# A nanobody on the loops of thiol methyltransferase 1

The starting design is a 122-residue nanobody that sits mostly on loops of thiol methyltransferase 1 from Agaricineae.

Target sequence: MSSEPQAAPEPAQQMPRDIVKPDDLSTWELAWIKGVTPWDAGDVQPSLMEALESSALKIPSRGRALVPGCGAGYDLPYIASVTGLDALGLEVSDTAVKRASEEIDKFKEKTRNPSLKASIELHDFFQFTPQGQGFELIYDHTFFCAIPAFMRNDWGRKVAELVKPGGYLIAICYPMLPYTDTGPPYYLRPEHYDTPLGSKFVKILDKVPEKSSESHEGKERLLVWKRV

Starting design: EVKLVESGGGLVQPGGSLRLSCAASGFTFSDVEMAWYRQTPGKQRDLVADINTEGITEYGDSVKGRFTISRDNTKNTVYLQMNSLKPEDTAVYYCTAIDIGGYGAWGFGMSWGQGTQVTVSS

Predicted starting complex, target first:
Amino acid sequence: MSSEPQAAPEPAQQMPRDIVKPDDLSTWELAWIKGVTPWDAGDVQPSLMEALESSALKIPSRGRALVPGCGAGYDLPYIASVTGLDALGLEVSDTAVKRASEEIDKFKEKTRNPSLKASIELHDFFQFTPQGQGFELIYDHTFFCAIPAFMRNDWGRKVAELVKPGGYLIAICYPMLPYTDTGPPYYLRPEHYDTPLGSKFVKILDKVPEKSSESHEGKERLLVWKRV
Amino acid sequence: EVKLVESGGGLVQPGGSLRLSCAASGFTFSDVEMAWYRQTPGKQRDLVADINTEGITEYGDSVKGRFTISRDNTKNTVYLQMNSLKPEDTAVYYCTAIDIGGYGAWGFGMSWGQGTQVTVSS
């Protein structure tokens, strides 16, 4: 019986850049279906907790928060719970919306808070227009890094439209990796937010977080702006 | 086994220079992106400079124009040339290899060396 040495079949390790096309939002759903979701860190990030606990942010206890590209939605019930804001997630993937709904329900059960105001909409962030009311807070984690550089100014204009004057933008600048001309994720540094946000925002926090999850250590900065 | 060994740290006066080296083994060096980080007590490691597999470099704002990262794929070594050193450059400097176990721009950990102390004082 001969078993010639043969390389084991290389495991097919698809990455988001093998599946996602920036001009076809349905390819995000394909990535979710295939389970190619490395951006999903599985939990709320310590950097978000740090930002919301900071005395530099004076977030009112009533109003709305927005999480563009919320993924599996870990942040939505957390933000709602600690701030009192109505937290809304936007996603383009039906699979992600289902997982976010399950995560919210699990959080409500675990904390015995069935009236917690967290929800998700299947919606393209760039086409989103609220019914005349802005947001007190936008949280960006793994969304800005997922759009190509030519969309960044559009992101900045949309964020400025959605955040009320006096409101806040919290961004986790992640992942900060060596230069690449492909993505997602695309090459990212803190200064890449400056031009898109322009003069309508004043940066009030820019630091390496005091604590990071394992996936984020060495690859992130916590950035916070106030909308003026 | 991934092994990263930093050397070249020491005590230097403000305005002086040092060159750090990081000898790497246990992986195909030319396929891996490399970086230098630094850490002061009570803080996490902060990015100093990185270099991709094509030799393209980037730097933290506080070191641009003063520090230069480079790599020698024939010696499996990454370097950090540090010029015009300031007291605020005092830190432990770590070499790291990014994403050795595969491509996955999110979520993968980093392999760290043991660190080398740089102290800049008059």

Every structure and change in binding here comes from computation, not measurement. Numbering is sequential along each chain and follows no antibody scheme.

In the binder's CDR3, W106 lies among target prolines and aromatics, including W39, Y174, P175 and P185. In CDR2, N52 hydrogen-bonds to the backbone of target Y179, and D50 forms a salt bridge with target R189. Framework residues Y37 and Q44 meet the target loop spanning P209 to G218. Each step mutates the working design, the best one so far.

## CDR3 and the CDR2 flank

Step 1 introduces G104D+G109R, and the predicted effect on binding is favorable. Position 104 trades a glancing contact with target M15 for one with target P38, while position 109 loses its brush with target K219. These contacts do not explain the gain, though replacing glycines may stiffen the loop. Both mutations enter the working design.

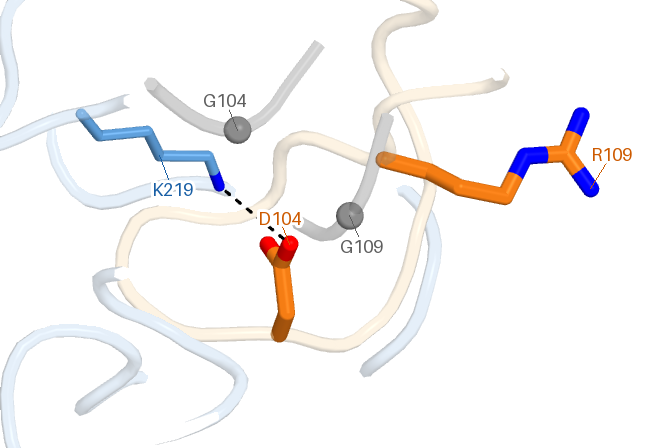
G104D+G109R with target K219, the old binder overlaid on the new pose; old side chains are gray, new ones orange and target residues blue. Throughout, dashed lines are the polar contacts of just the one model drawn; the text goes by what most predictions agree on, which may be fewer bonds.

In step 2, computed binding for N52L+F108W is far weaker than for the working design. Leucine rests against target P178 and Y179 but cannot make asparagine's hydrogen bond. W108 keeps phenylalanine's contacts with target L177 and K219, so suspicion falls on the lost bond, although neither mutation is isolated.

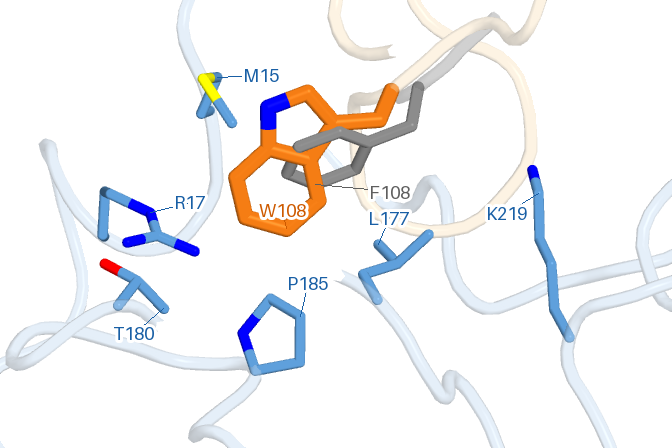
F108W among target M15, R17, L177 and K219.

Step 3 tests N52S+A105G, and the result is a looser predicted binder. Serine still touches target Y179 but loses the hydrogen bond, perhaps because it is too short. Position 105 makes only light contacts as either alanine or glycine. The pair is dropped.

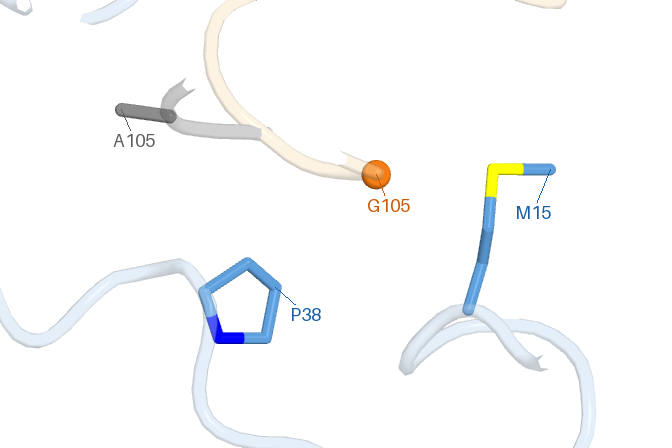
A105G with target M15 and P38, the old binder overlaid on the new pose.

With E58N+M110R in step 4, modelled binding deteriorates. N58 preserves the hydrogen bond to target Y187, but R110 puts a positive charge beside target K219, where methionine was neutral. Repulsion is a plausible cause, as is the loss of the salt bridge between binder D46 and target R221.

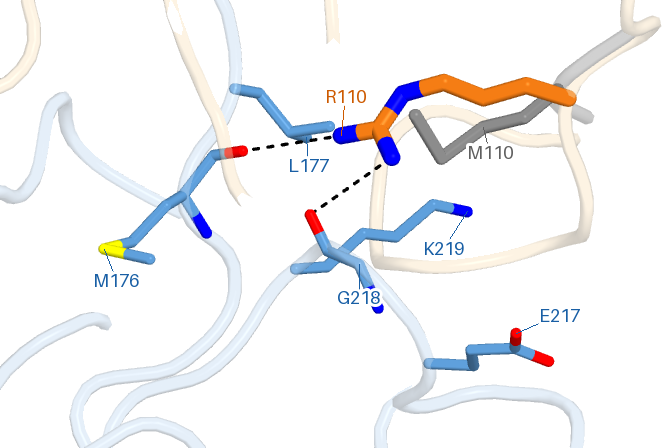
M110R beside target L177, E217, G218 and K219.

In step 5, the model indicates that N52V+F108Y greatly weakens the interface. The variant cannot be placed reliably, so its contacts are unknown. Valine's side chain cannot hydrogen-bond to target Y179, which fits the other replacements of N52, but the new tyrosine may also matter.

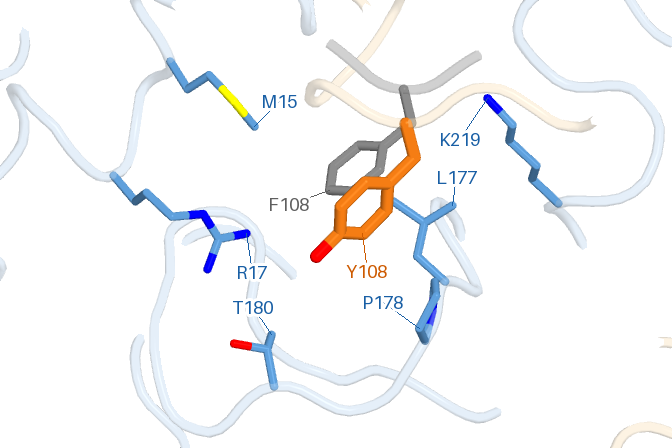
F108Y with target L177, P178 and K219.

Step 6 brings A105N+W106Y, whose computed effect is detrimental. N105 gains a contact with target S215. Tyrosine still reaches target W39 and Y174 but loses tryptophan's contacts with target P16, T142, C145 and P184, suggesting that the smaller ring underfills this pocket.

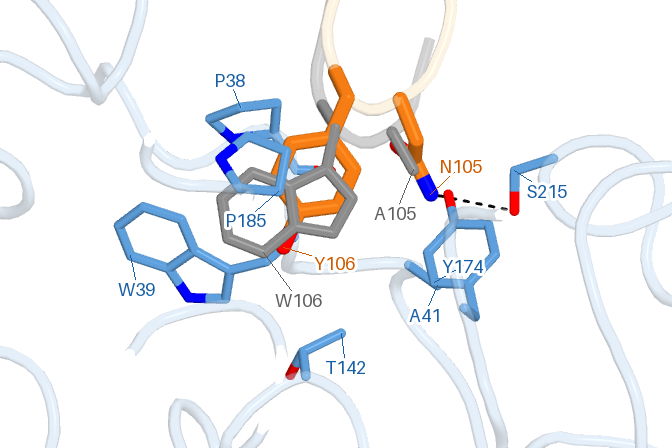
A105N+W106Y with target W39, Y174, P185 and S215.

For G101V+M110Y in step 7, predicted binding strength falls far below that of the working design. Position 101 has no lasting target contact before or after, and Y110 stays against target K219 while adding target L177. The contacts leave this loss unexplained; the loop may need glycine's flexibility at 101.

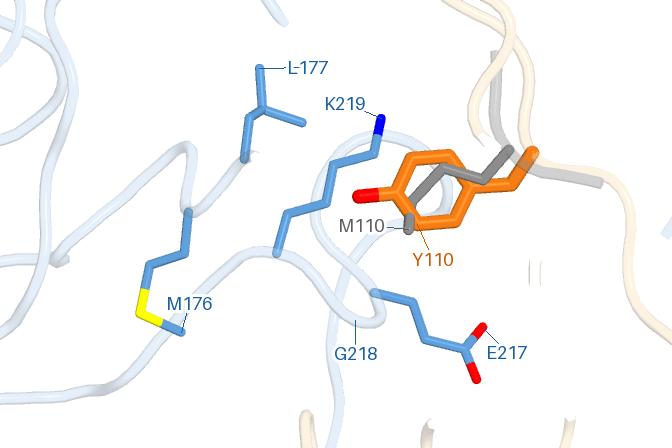
M110Y beside target M176, L177 and K219.

## Around target P178, R189 and M15

Step 8 evaluates E33D+E58Y, which gives a tighter predicted binder. The shorter D33 remains against target P178. Y58 gives up the hydrogen bond to target Y187 and lies against target R189, while binder D61 no longer sits close to target E191. Aromatic contact with arginine and less acid crowding could both help. Both mutations are carried forward.

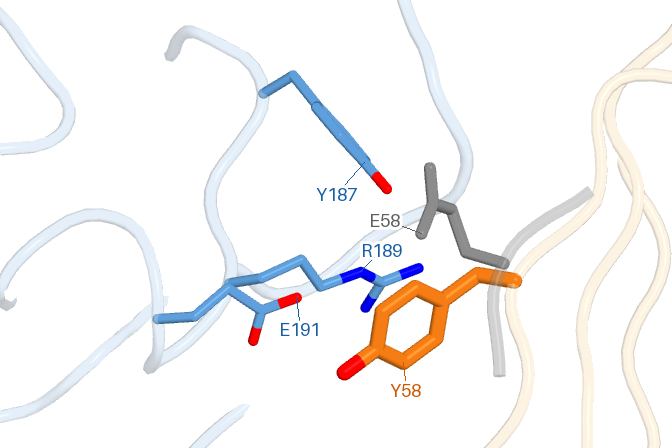
E58Y with target Y187, R189 and E191.

With D33A+A105G in step 9, computed binding improves. Alanine keeps the contact with target P178, whose nonpolar ring offers nothing to a charge. G105 exchanges firm contact with target P185 for several light ones, and binder F108 now also rests on target M176 and K219, as though the loop has settled. Binder K43 gains a salt bridge to target E210. Both mutations are kept, and the presence of A105G here points to N52S as the likelier problem in step 3.

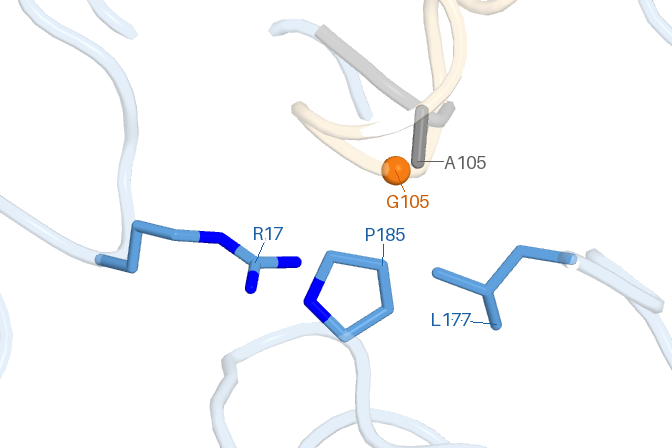
A105G with target R17, L177 and P185.

Step 10 makes Y58E+D104N, and the modelled effect is unfavorable. Glutamate recovers the hydrogen bond to target Y187 but leaves target R189. N104 only grazes target M15, which aspartate met more fully, and binder F108 loses target M176.

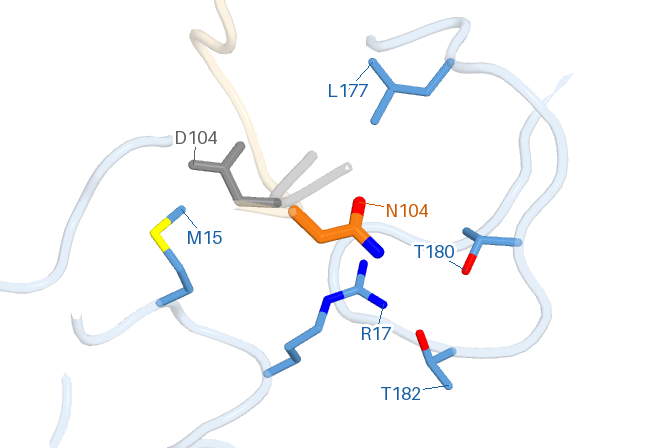
D104N with target M15, R17 and L177.

In step 11, expected binding for Y58I+D104K is much lower than for the working design. Position 58 moves from target R189 to target Y187, K104 finds no stable partner, and the pose shifts. Binder F108 and M110 both lose contacts, so the charge reversal may unsettle CDR3, though isoleucine could share the blame.

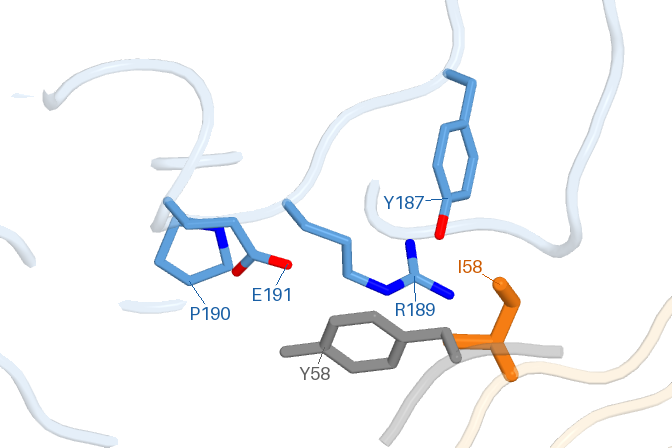
Y58I with target Y187, R189, P190 and E191.

Step 12 tests Y58E+D104G, and the variant is predicted to bind about as tightly as the working design, which stays in place. E58 hydrogen-bonds to target Y187 and keeps contact with target R189, despite nearing the like charge of target E191. G104 loses target M15. This variant differs from that of step 10 only at 104, so glycine appears preferable to asparagine there alongside E58. It also shows that Y58 and D104 are replaceable as a pair.

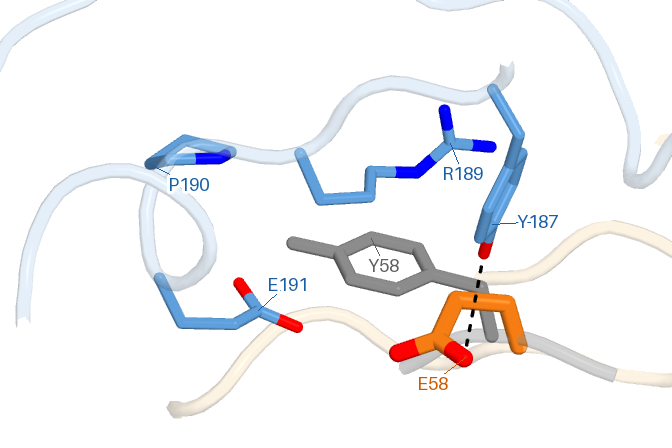
Y58E with target Y187, R189, P190 and E191.

## The aromatic pocket and nearby charged residues

With N52L+W106I in step 13, predicted binding deteriorates sharply. Leucine again forfeits the hydrogen bond to target Y179. Isoleucine retains only target Y174, P175 and P185 from tryptophan's broad pocket. Either loss could be costly, and their shares cannot be separated.

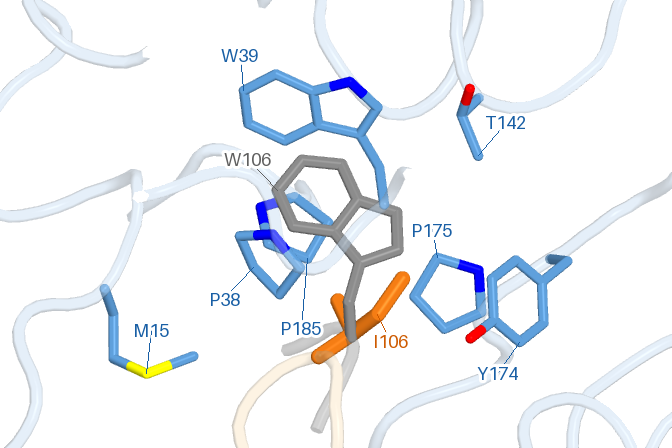
W106I among target P38, W39, Y174, P175 and P185.

In step 14, the model finds that Y58D+M110R weakens the interface. D58 gains a hydrogen bond to target Y187 and a salt bridge to target R189, but R110 again faces the positive charge of target K219, and the pose shifts. Both R110 variants lose ground, which supports repulsion without proving it.

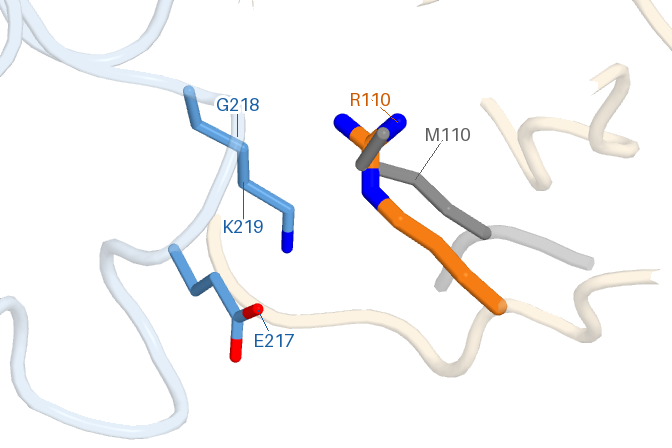
M110R beside target E217, G218 and K219.

Step 15 introduces Y58E+F108E, with a detrimental predicted effect. E58 again trades target R189 for target Y187. E108 keeps the backbone hydrogen bond to target K219 but loses phenylalanine's packing against target M176, L177 and K219. A carboxylate probably suits that largely nonpolar surface poorly.

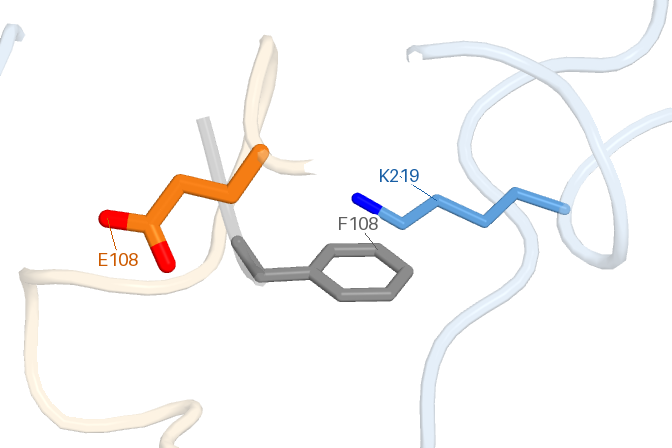
F108E with target K219, the old binder overlaid on the new pose.

For D50S+Y103K in step 16, computed binding is weaker than for the working design. Serine merely skims target R189, where aspartate formed a salt bridge, and K103 loses tyrosine's faint contact with target M15. A new hydrogen bond from binder Y58 to target E191 apparently does not compensate.

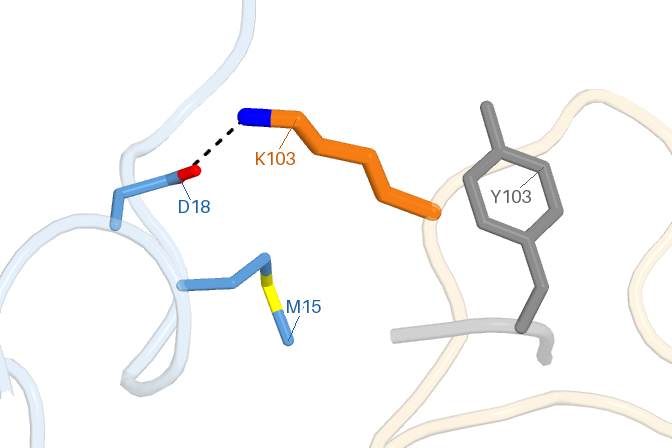
Y103K with target M15 and D18, the old binder overlaid on the new pose.

## The interface as a whole

The best design is that of step 9, which differs from the start by E33A+E58Y+G104D+A105G+G109R. It is predicted to bind far better than the starting design, and its interface is modelled with confidence.

Final design: EVKLVESGGGLVQPGGSLRLSCAASGFTFSDVAMAWYRQTPGKQRDLVADINTEGITYYGDSVKGRFTISRDNTKNTVYLQMNSLKPEDTAVYYCTAIDIGGYDGWGFRMSWGQGTQVTVSS

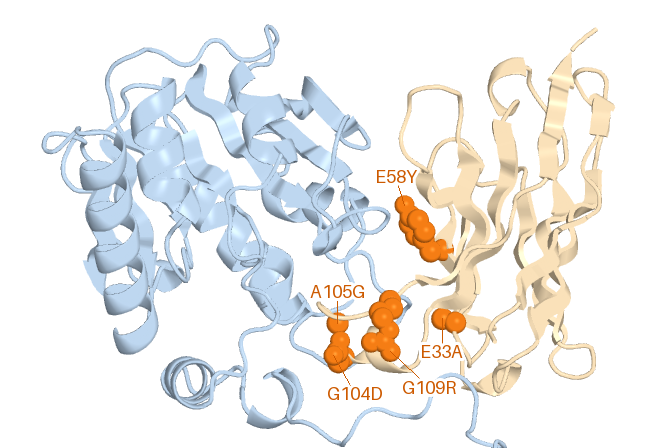
The final complex, with the target pale blue, the binder pale orange and side chains that differ from the start as orange spheres.

For this target, the predictions favor a CDR3 with tryptophan at 106 to fill the proline-rich aromatic pocket, phenylalanine at 108 against target M176 and L177, and neutral methionine at 110 beside target K219. In CDR2 they favor asparagine at 52 for the backbone of target Y179 and aspartate at 50 for target R189. Binder Y37, K43, Q44 and D46 add framework hydrogen bonds and salt bridges, although no step mutates them.

The gains come around these anchors. A small residue at 33 suffices against target P178, and positions 58 and 104 accept tyrosine with aspartate or glutamate with glycine. Because the mutations come in pairs, these preferences remain largely inferences. The predictions disfavor shrinking W106, placing charge at 108 or 110, combining G101V with M110Y or Y58I with D104K, and giving up the polar bonds of D50 and N52.